Student: How does a binder grip a surface where oily aromatic rings lie among charged side chains and exposed backbone? That is the problem posed by this target, the LmsL-like C-type lectin of Ptychodera flava, or possibly one domain of it.

Target: MLYRVLSLLFIVWEVSAVYYEAEDKYSSSVCPQYWYPYKDSCYRFFDYEVNWSLAESECRLYGFNSHLVSIHSVDENDFVFAFQGGFNNMWIGLNDAAETGTYRWSDGSPFDFYTWQPDQPDHSCGLRCSSDCVEMAAWSSYSDRWNDEDCDQNRRFICKQPQTLA

Starting nanobody: QVQLQESGGGSVQAGGSLRLSCVASGSIFIILPMDWYRQAPGKQRELVAGINIFGGTKYGDFVKGRFTISRDNAKNTVYLQMDSLKPEDTAVYYCAAALLLSLRDFRHYWGHGTQVTVSS

Computed backbone of the complex, before any changes:
Amino acid sequence: MLYRVLSLLFIVWEVSAVYYEAEDKYSSSVCPQYWYPYKDSCYRFFDYEVNWSLAESECRLYGFNSHLVSIHSVDENDFVFAFQGGFNNMWIGLNDAAETGTYRWSDGSPFDFYTWQPDQPDHSCGLRCSSDCVEMAAWSSYSDRWNDEDCDQNRRFICKQPQTLA
Amino acid sequence: QVQLQESGGGSVQAGGSLRLSCVASGSIFIILPMDWYRQAPGKQRELVAGINIFGGTKYGDFVKGRFTISRDNAKNTVYLQMDSLKPEDTAVYYCAAALLLSLRDFRHYWGHGTQVTVSS
């Protein structure tokens, strides 16, 4: 019985070790382990699905200024999209929870850039939805563009935090 | 200078196999996704396979399990193992990558392409 337990732990360890080694190679000294640098910020992709509030909470666990990603330029949007390779729709930090129809970044940064899909945001969720949260699409025609979505849907997500000088 | 260079193309009989390689060279800080595209004469360029920095993969619908993408980050290389090749797979195959050259310099690159010809 001990050998079966050790066997399972060994298998999990081998998979985890290979996965960590691949990710760690692209980390830098200005970002924590498993975070990737771009300009003045560090970014981390989480390959599991949670609702928007949990995603924001997960990001906040990694530091005082760590939040769901905010996006302020076409170049940053392109980097964030390329980071996960266009696999899945992802939560970003934009939402209108504080005031319906007024979108704000969860990190408090200025809402100075947007790249909505056509006819978005549309509030198609109706009156029974609890909030409007924003996802970056991975679908072919409108990949990397944004749409609003029910915050209770489960999506993968990307966190962003400022770089720490080494 | 940064560039992507494909190799491993050529001619093969239907049912055969080829392995394509794409090497990224030059001063590169981080390689993000690496992808293979193809373009047959008179057709639009289409995604064959992609692999992200975390090892996640995607494939065009036409692949149907016949091709496998992989990457070796130590060699800055992406591979495309192509098995059970069909005449319809005849095309020029292009490597593409999103590269972070420095903390502030993010660019997309394309290789020159490598010809794959599958005869019946």

Tutor: It has to cover the rings without stranding the polar groups. Every structure and outcome here comes from computational prediction, with no assay behind it. Numbering is sequential along each chain, not by an antibody scheme.

At the start, the binder's CDR1 rests against target P37, F79, A82 and G85, while CDR2 meets the rings of Y36, F45, F83 and F87. CDR3 spans target P37 to D40 and reaches the helix around D78. Each step alters the best design so far, called the template.

Student: Does I53L/H108R weaken binding?

Tutor: No, it is predicted to strengthen it, and this becomes the template. Binder L53 lies against target Y36, as isoleucine does. Binder H108 hydrogen-bonds to target D78, whereas arginine only grazes D78, F81 and A82. These contacts do not explain the gain.

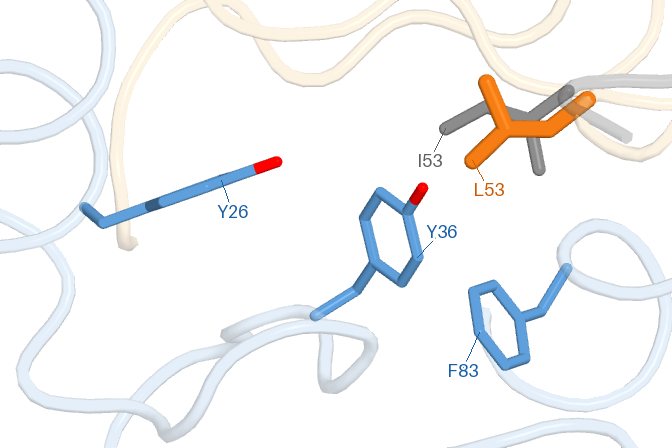
I53L beside target Y26, Y36 and F83, with the old side chain gray, the new one orange and target residues blue. The close-ups each come from a single predicted structure, whose polar contacts are dashed; only those that persist from model to model count as bonds in the text.

Student: Does I30R/L103R leave affinity intact?

Tutor: No, predicted affinity drops sharply, so the template stays. Binder R103 keeps the contact with target P37 and the backbone hydrogen bond to K39, while R30 only brushes Y36. Elsewhere, binder F29 loses target P37 and binder F54 loses target F83. Two added charges may unsettle this nonpolar patch.

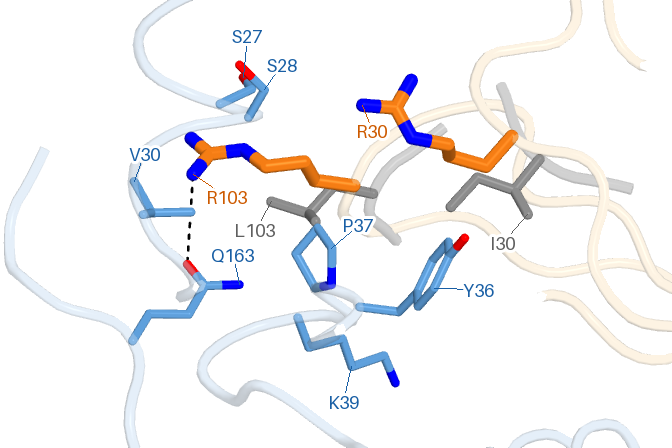
L103R and I30R among target residues including Y36, P37 and K39.

Student: In the model, does I30L/P33L tighten or loosen the complex?

Tutor: It tightens the modelled complex, and both changes are kept. Binder L30 settles against target Y26 and Y36, where isoleucine only skims Y36 and P37. Binder position 33 trades target A82 for F87 and retains G85. Better coverage of aromatic rings plausibly helps, though neither leucine can be credited alone.

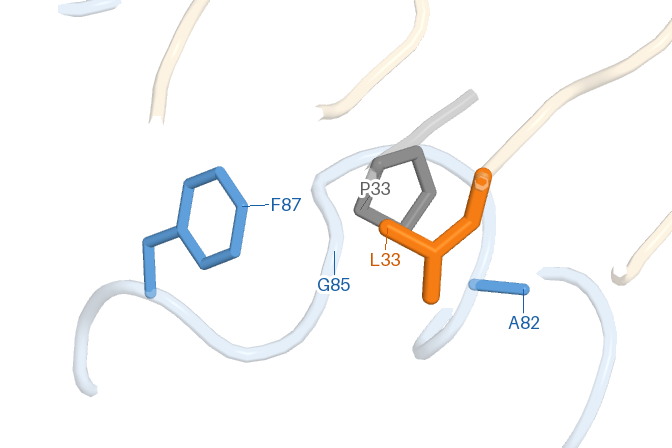
P33L beside target A82, G85 and F87.

Student: How does L32A/I51V fare against the template?

Tutor: It fares far worse, with no reliably predicted pose, and is dropped. In the template, binder L32 nestles against target F79, A82 and F83, while I51 hardly reaches F87. Alanine probably leaves that hydrophobic helix face uncovered.

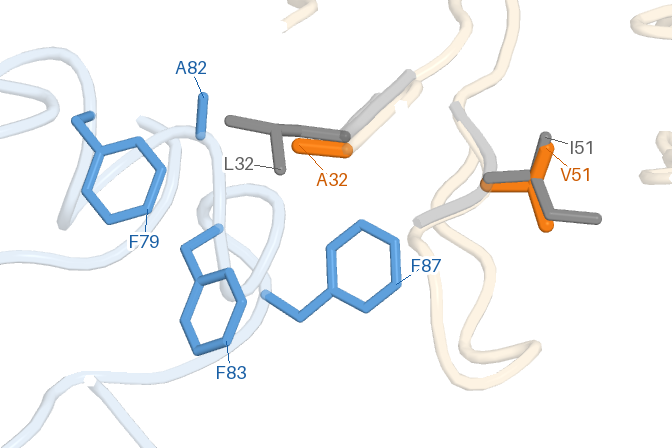
L32A and I51V with target F79, A82, F83 and F87.

Student: Does G50W/R108L weaken binding?

Tutor: Yes, greatly in the prediction, so the template stands. Binder G50 sits at the edge of target F87, and R108 lightly touches the target helix. The variant cannot be placed with confidence, so its contacts are unknown. Tryptophan may be too bulky, or losing the arginine may matter.

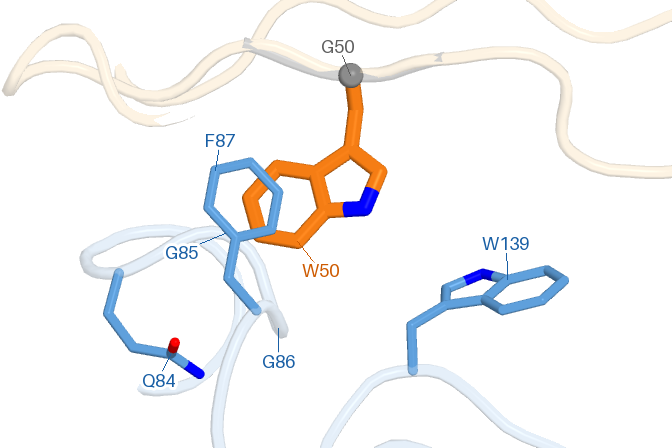
G50W, laid onto the earlier design's pose, near target G85, G86, F87 and W139.

Student: Is affinity intact after F54I/R104Y?

Tutor: No, computed affinity falls steeply, and neither change is kept. Binder F54 touches target Y36, F45 and F83, but isoleucine reaches only F45. Binder Y104 still leans on target K39, yet cannot replace arginine's salt bridge to D40. Either loss could be costly.

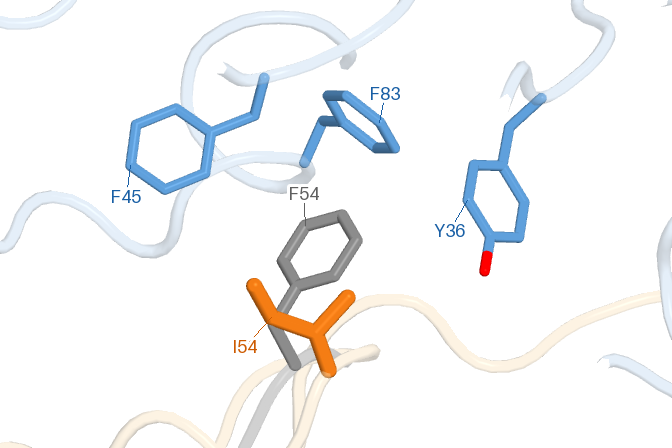
F54I beside target Y36, F45 and F83.

Student: Does L53I/K58T tighten or loosen the modelled complex?

Tutor: It loosens it considerably in the model, so the template stays. Binder L53 by now touches target F83 as well as Y36, and isoleucine keeps only Y36. Binder K58 stretches along target F87 and W139, while the shorter threonine meets only F87. Reach seems to be the issue, since each position gives up a ring.

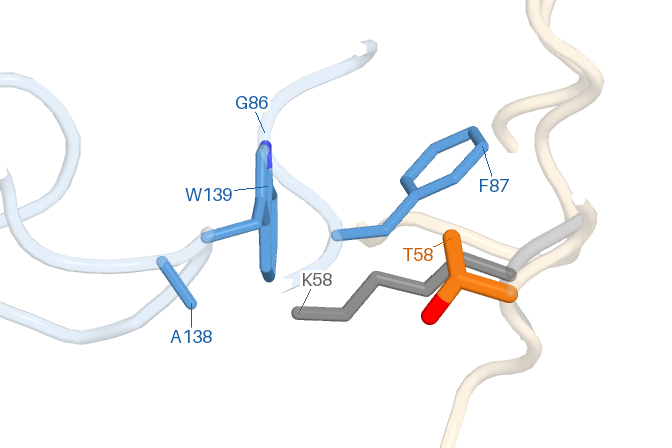
K58T near target G86, F87, A138 and W139.

Student: How does L32V/G50M compare with the template?

Tutor: It is predicted to fare far worse and is discarded. Binder M50 gains target F87 and W139, and L33 gains A82. However, V32 no longer reaches target F79, binder L100 also loses F79, and F106 loses A82. The new contacts apparently cannot repay a poorer fit on the helix.

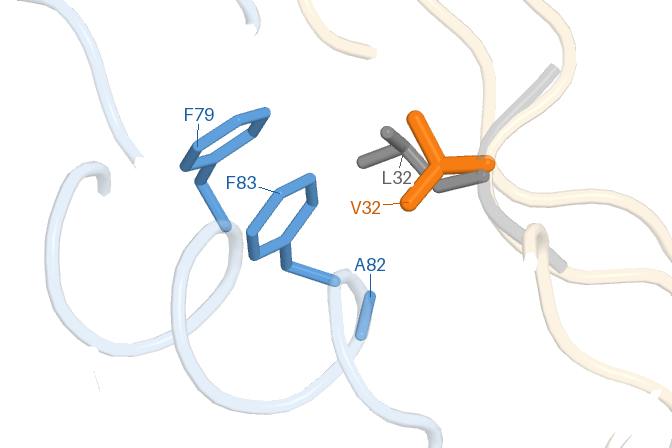
L32V with target F79, A82 and F83, the old binder laid onto the new pose.

Student: Does N52L/R104K weaken binding?

Tutor: Yes, predicted binding is much weaker, no dependable pose emerges, and the template stays. Binder N52 hydrogen-bonds to the backbone of target Q84, which a leucine side chain cannot do. Lysine at binder position 104 keeps the charge but may pair less well with target D40. Both explanations are conjecture.

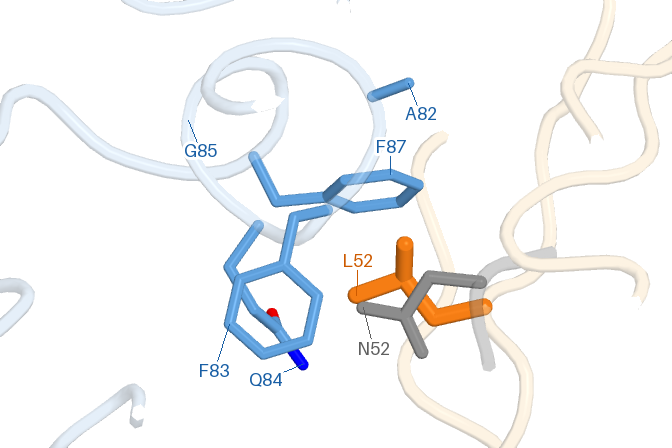
N52L near target residues including Q84, G85 and F87.

Student: Does L53F/K58R preserve affinity?

Tutor: No, expected affinity drops a long way, and the pair is set aside. Binder R58 keeps target F87 and W139 and adds a hydrogen bond to the G85 backbone. But F53 lacks leucine's contact with target F83, and neighbouring F54 loses Y36. A second ring may crowd the binder's CDR2.

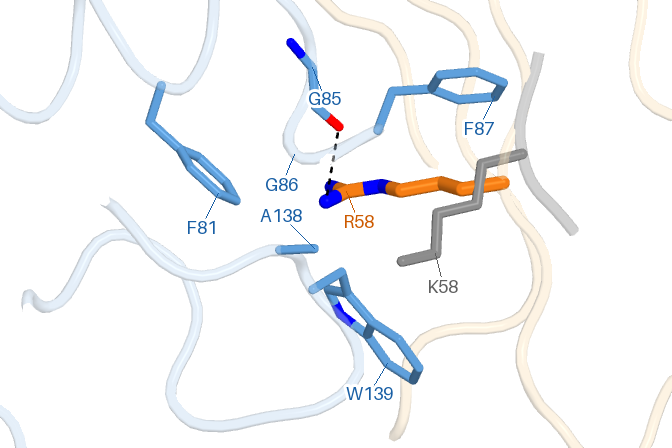
K58R near target residues including G85, F87 and W139.

Student: Is the modelled complex tighter or looser with L33T/G50I?

Tutor: It is predicted to be looser, so the template holds. Binder I50 now presses on target F87, but T33 only skims A82 and G85, where leucine covers G85 and F87. Threonine's polarity or the added bulk at position 50 could be responsible.

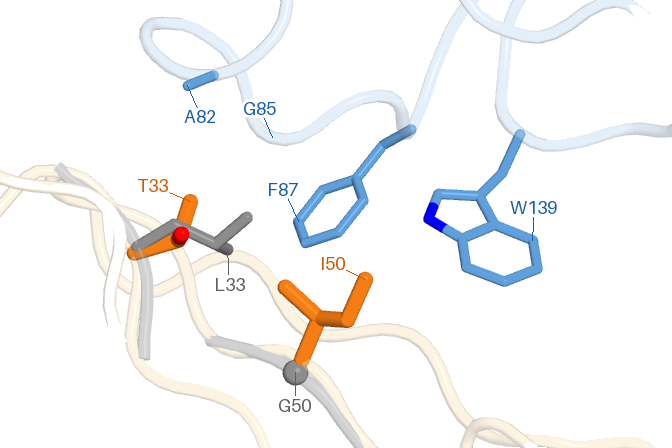
L33T and G50I with target A82, G85, F87 and W139, the old binder laid onto the new pose.

Student: Briefly, how does L33V/L103P fare?

Tutor: It fares better in the prediction and becomes the template. Binder V33 gives up target G85 and F87 and merely grazes A82. Binder P103 retains target P37 and the backbone hydrogen bond to K39, which proline can accept through its carbonyl. The contacts show no obvious gain, but proline may stiffen CDR3 in a useful shape.

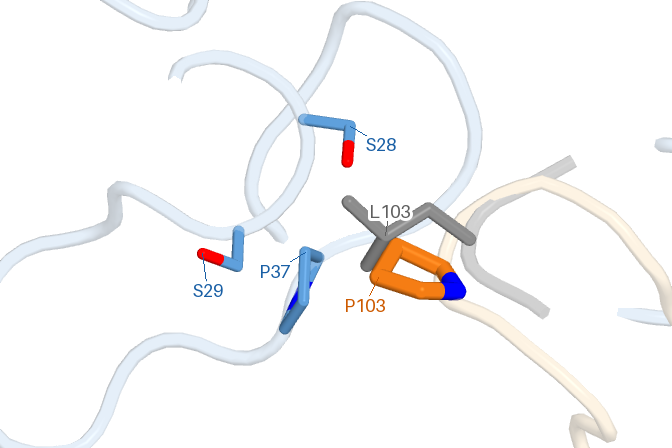
L103P beside target S28, S29 and P37.

Student: Does F29Y/I51V weaken binding?

Tutor: No, predicted binding looks unaffected, and the template is retained. Either ring at binder position 29 rests on target P37, so the hydroxyl seems to add little. Binder V51 just brushes target F87, where I51 has no lasting contact. This tolerance points to L32A as the likelier cause of the L32A/I51V loss.

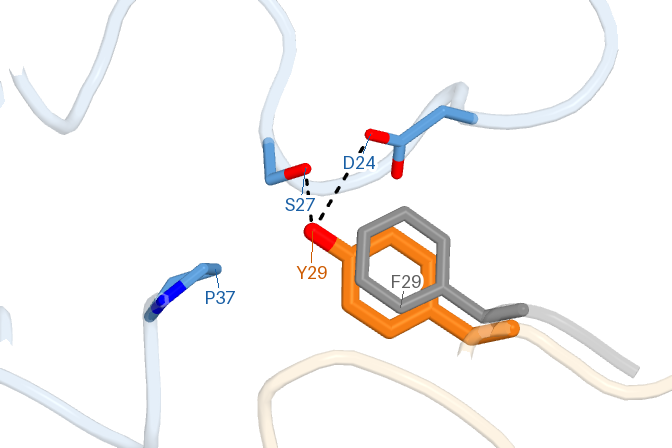
F29Y near target D24, S27 and P37.

Student: Does L30R/R108K leave affinity intact?

Tutor: No, modelled affinity drops, and neither change is adopted. Binder K108 forms a salt bridge with target D78 that arginine lacks, and R30, like leucine, lies against Y36. However, binder P103 loses target P37. Both variants carrying R30 do worse, hinting that charge is unwelcome there, though neither isolates it.

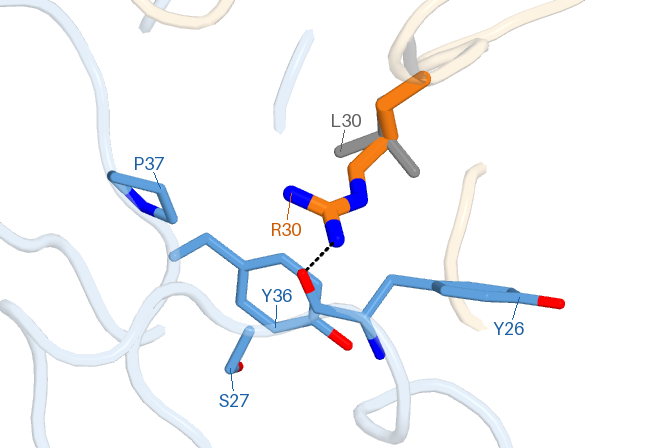
L30R with target Y26, S27, Y36 and P37, the old binder laid onto the new pose.

Student: In the model, does L32I/R108Q tighten or loosen the complex?

Tutor: It loosens the computed complex, so the template stays. Binder I32 keeps target F79 and A82 and adds F83, while V33 gains F87. Binder Q108 grazes only target D78, losing arginine's faint contact with F81 and A82. The contacts give no clear reason for the decline.

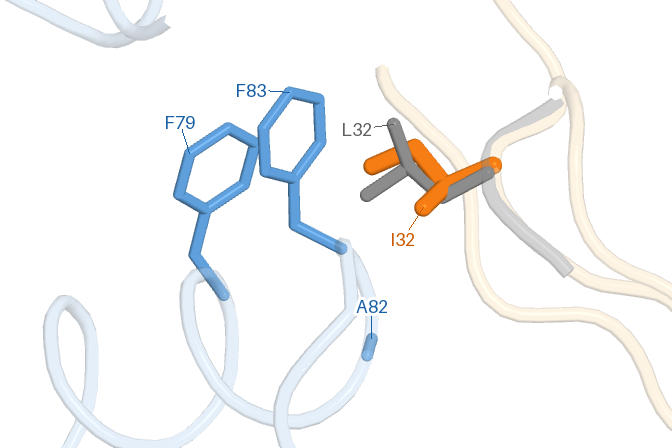
L32I beside target F79, A82 and F83.

Student: How does I51V/F106L fare against the template?

Tutor: It is predicted to fare about equally and is not carried forward. Binder V51 again brushes target F87. Binder L106 holds target D78 and F79 but lacks phenylalanine's contacts with Y38 and A82, suggesting that a smaller hydrophobic group can suffice.

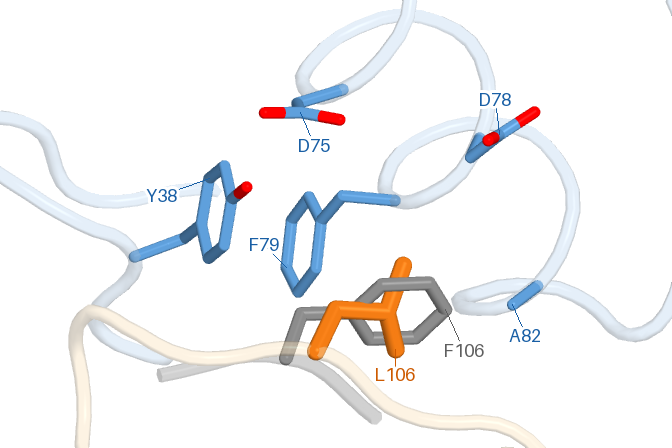
F106L with target Y38, D75, D78, F79 and A82.

Student: Does F29Y/L99V weaken binding?

Tutor: No, computed binding looks much the same, and the template is unchanged. Binder Y29 sits on target P37 just as phenylalanine does, and neither side chain at binder position 99 engages the target consistently.

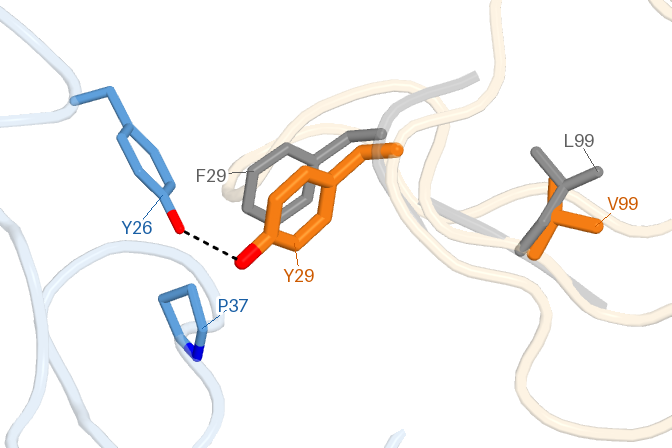
F29Y and L99V with target Y26 and P37.

Student: Which design is best overall?

Tutor: The one carrying I30L/P33V/I53L/L103P/H108R. It is predicted to bind far better than the start, and its interface is modelled with confidence.

Final design: QVQLQESGGGSVQAGGSLRLSCVASGSIFLILVMDWYRQAPGKQRELVAGINLFGGTKYGDFVKGRFTISRDNAKNTVYLQMDSLKPEDTAVYYCAAALLLSPRDFRRYWGHGTQVTVSS

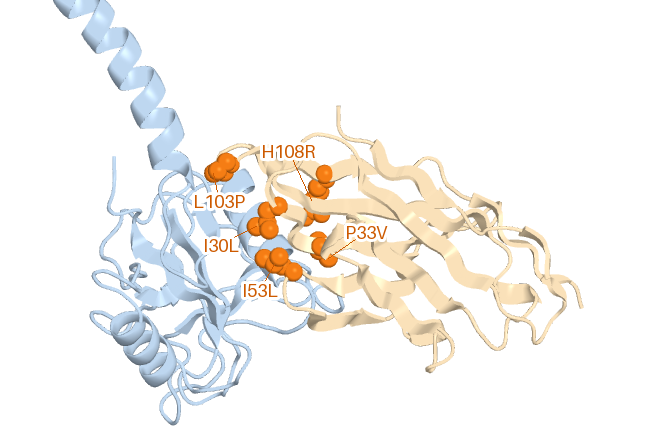
The whole final complex, with the target pale blue, the binder pale orange and side chains that differ from the start as orange spheres.

Student: So what does this target want from a binder?

Tutor: The predictions favor closely fitted hydrophobic side chains. Binder L32, L100 and F106 cover the area around target F79, while L30, L53 and F54 share target Y36, with the latter two also on F83. A long side chain such as binder K58 spans target F87 and W139, and N52 also meets F87. Target P37 takes a ring at binder position 29, plus P103, whose backbone bonds to K39. Binder R104 supplies the positive partner for target D40. Tyrosine at binder position 29, valine at 51 or 99 and leucine at 106 appear tolerated.

Because the changes come in pairs, the warnings are inferences. On the binder, the predictions disfavor shrinking or reshaping L32, adding bulk at G50, placing arginine at 30, and replacing L53, F54 or R104. An extra hydrogen bond or salt bridge does not rescue the variants that lose hydrophobic contact elsewhere.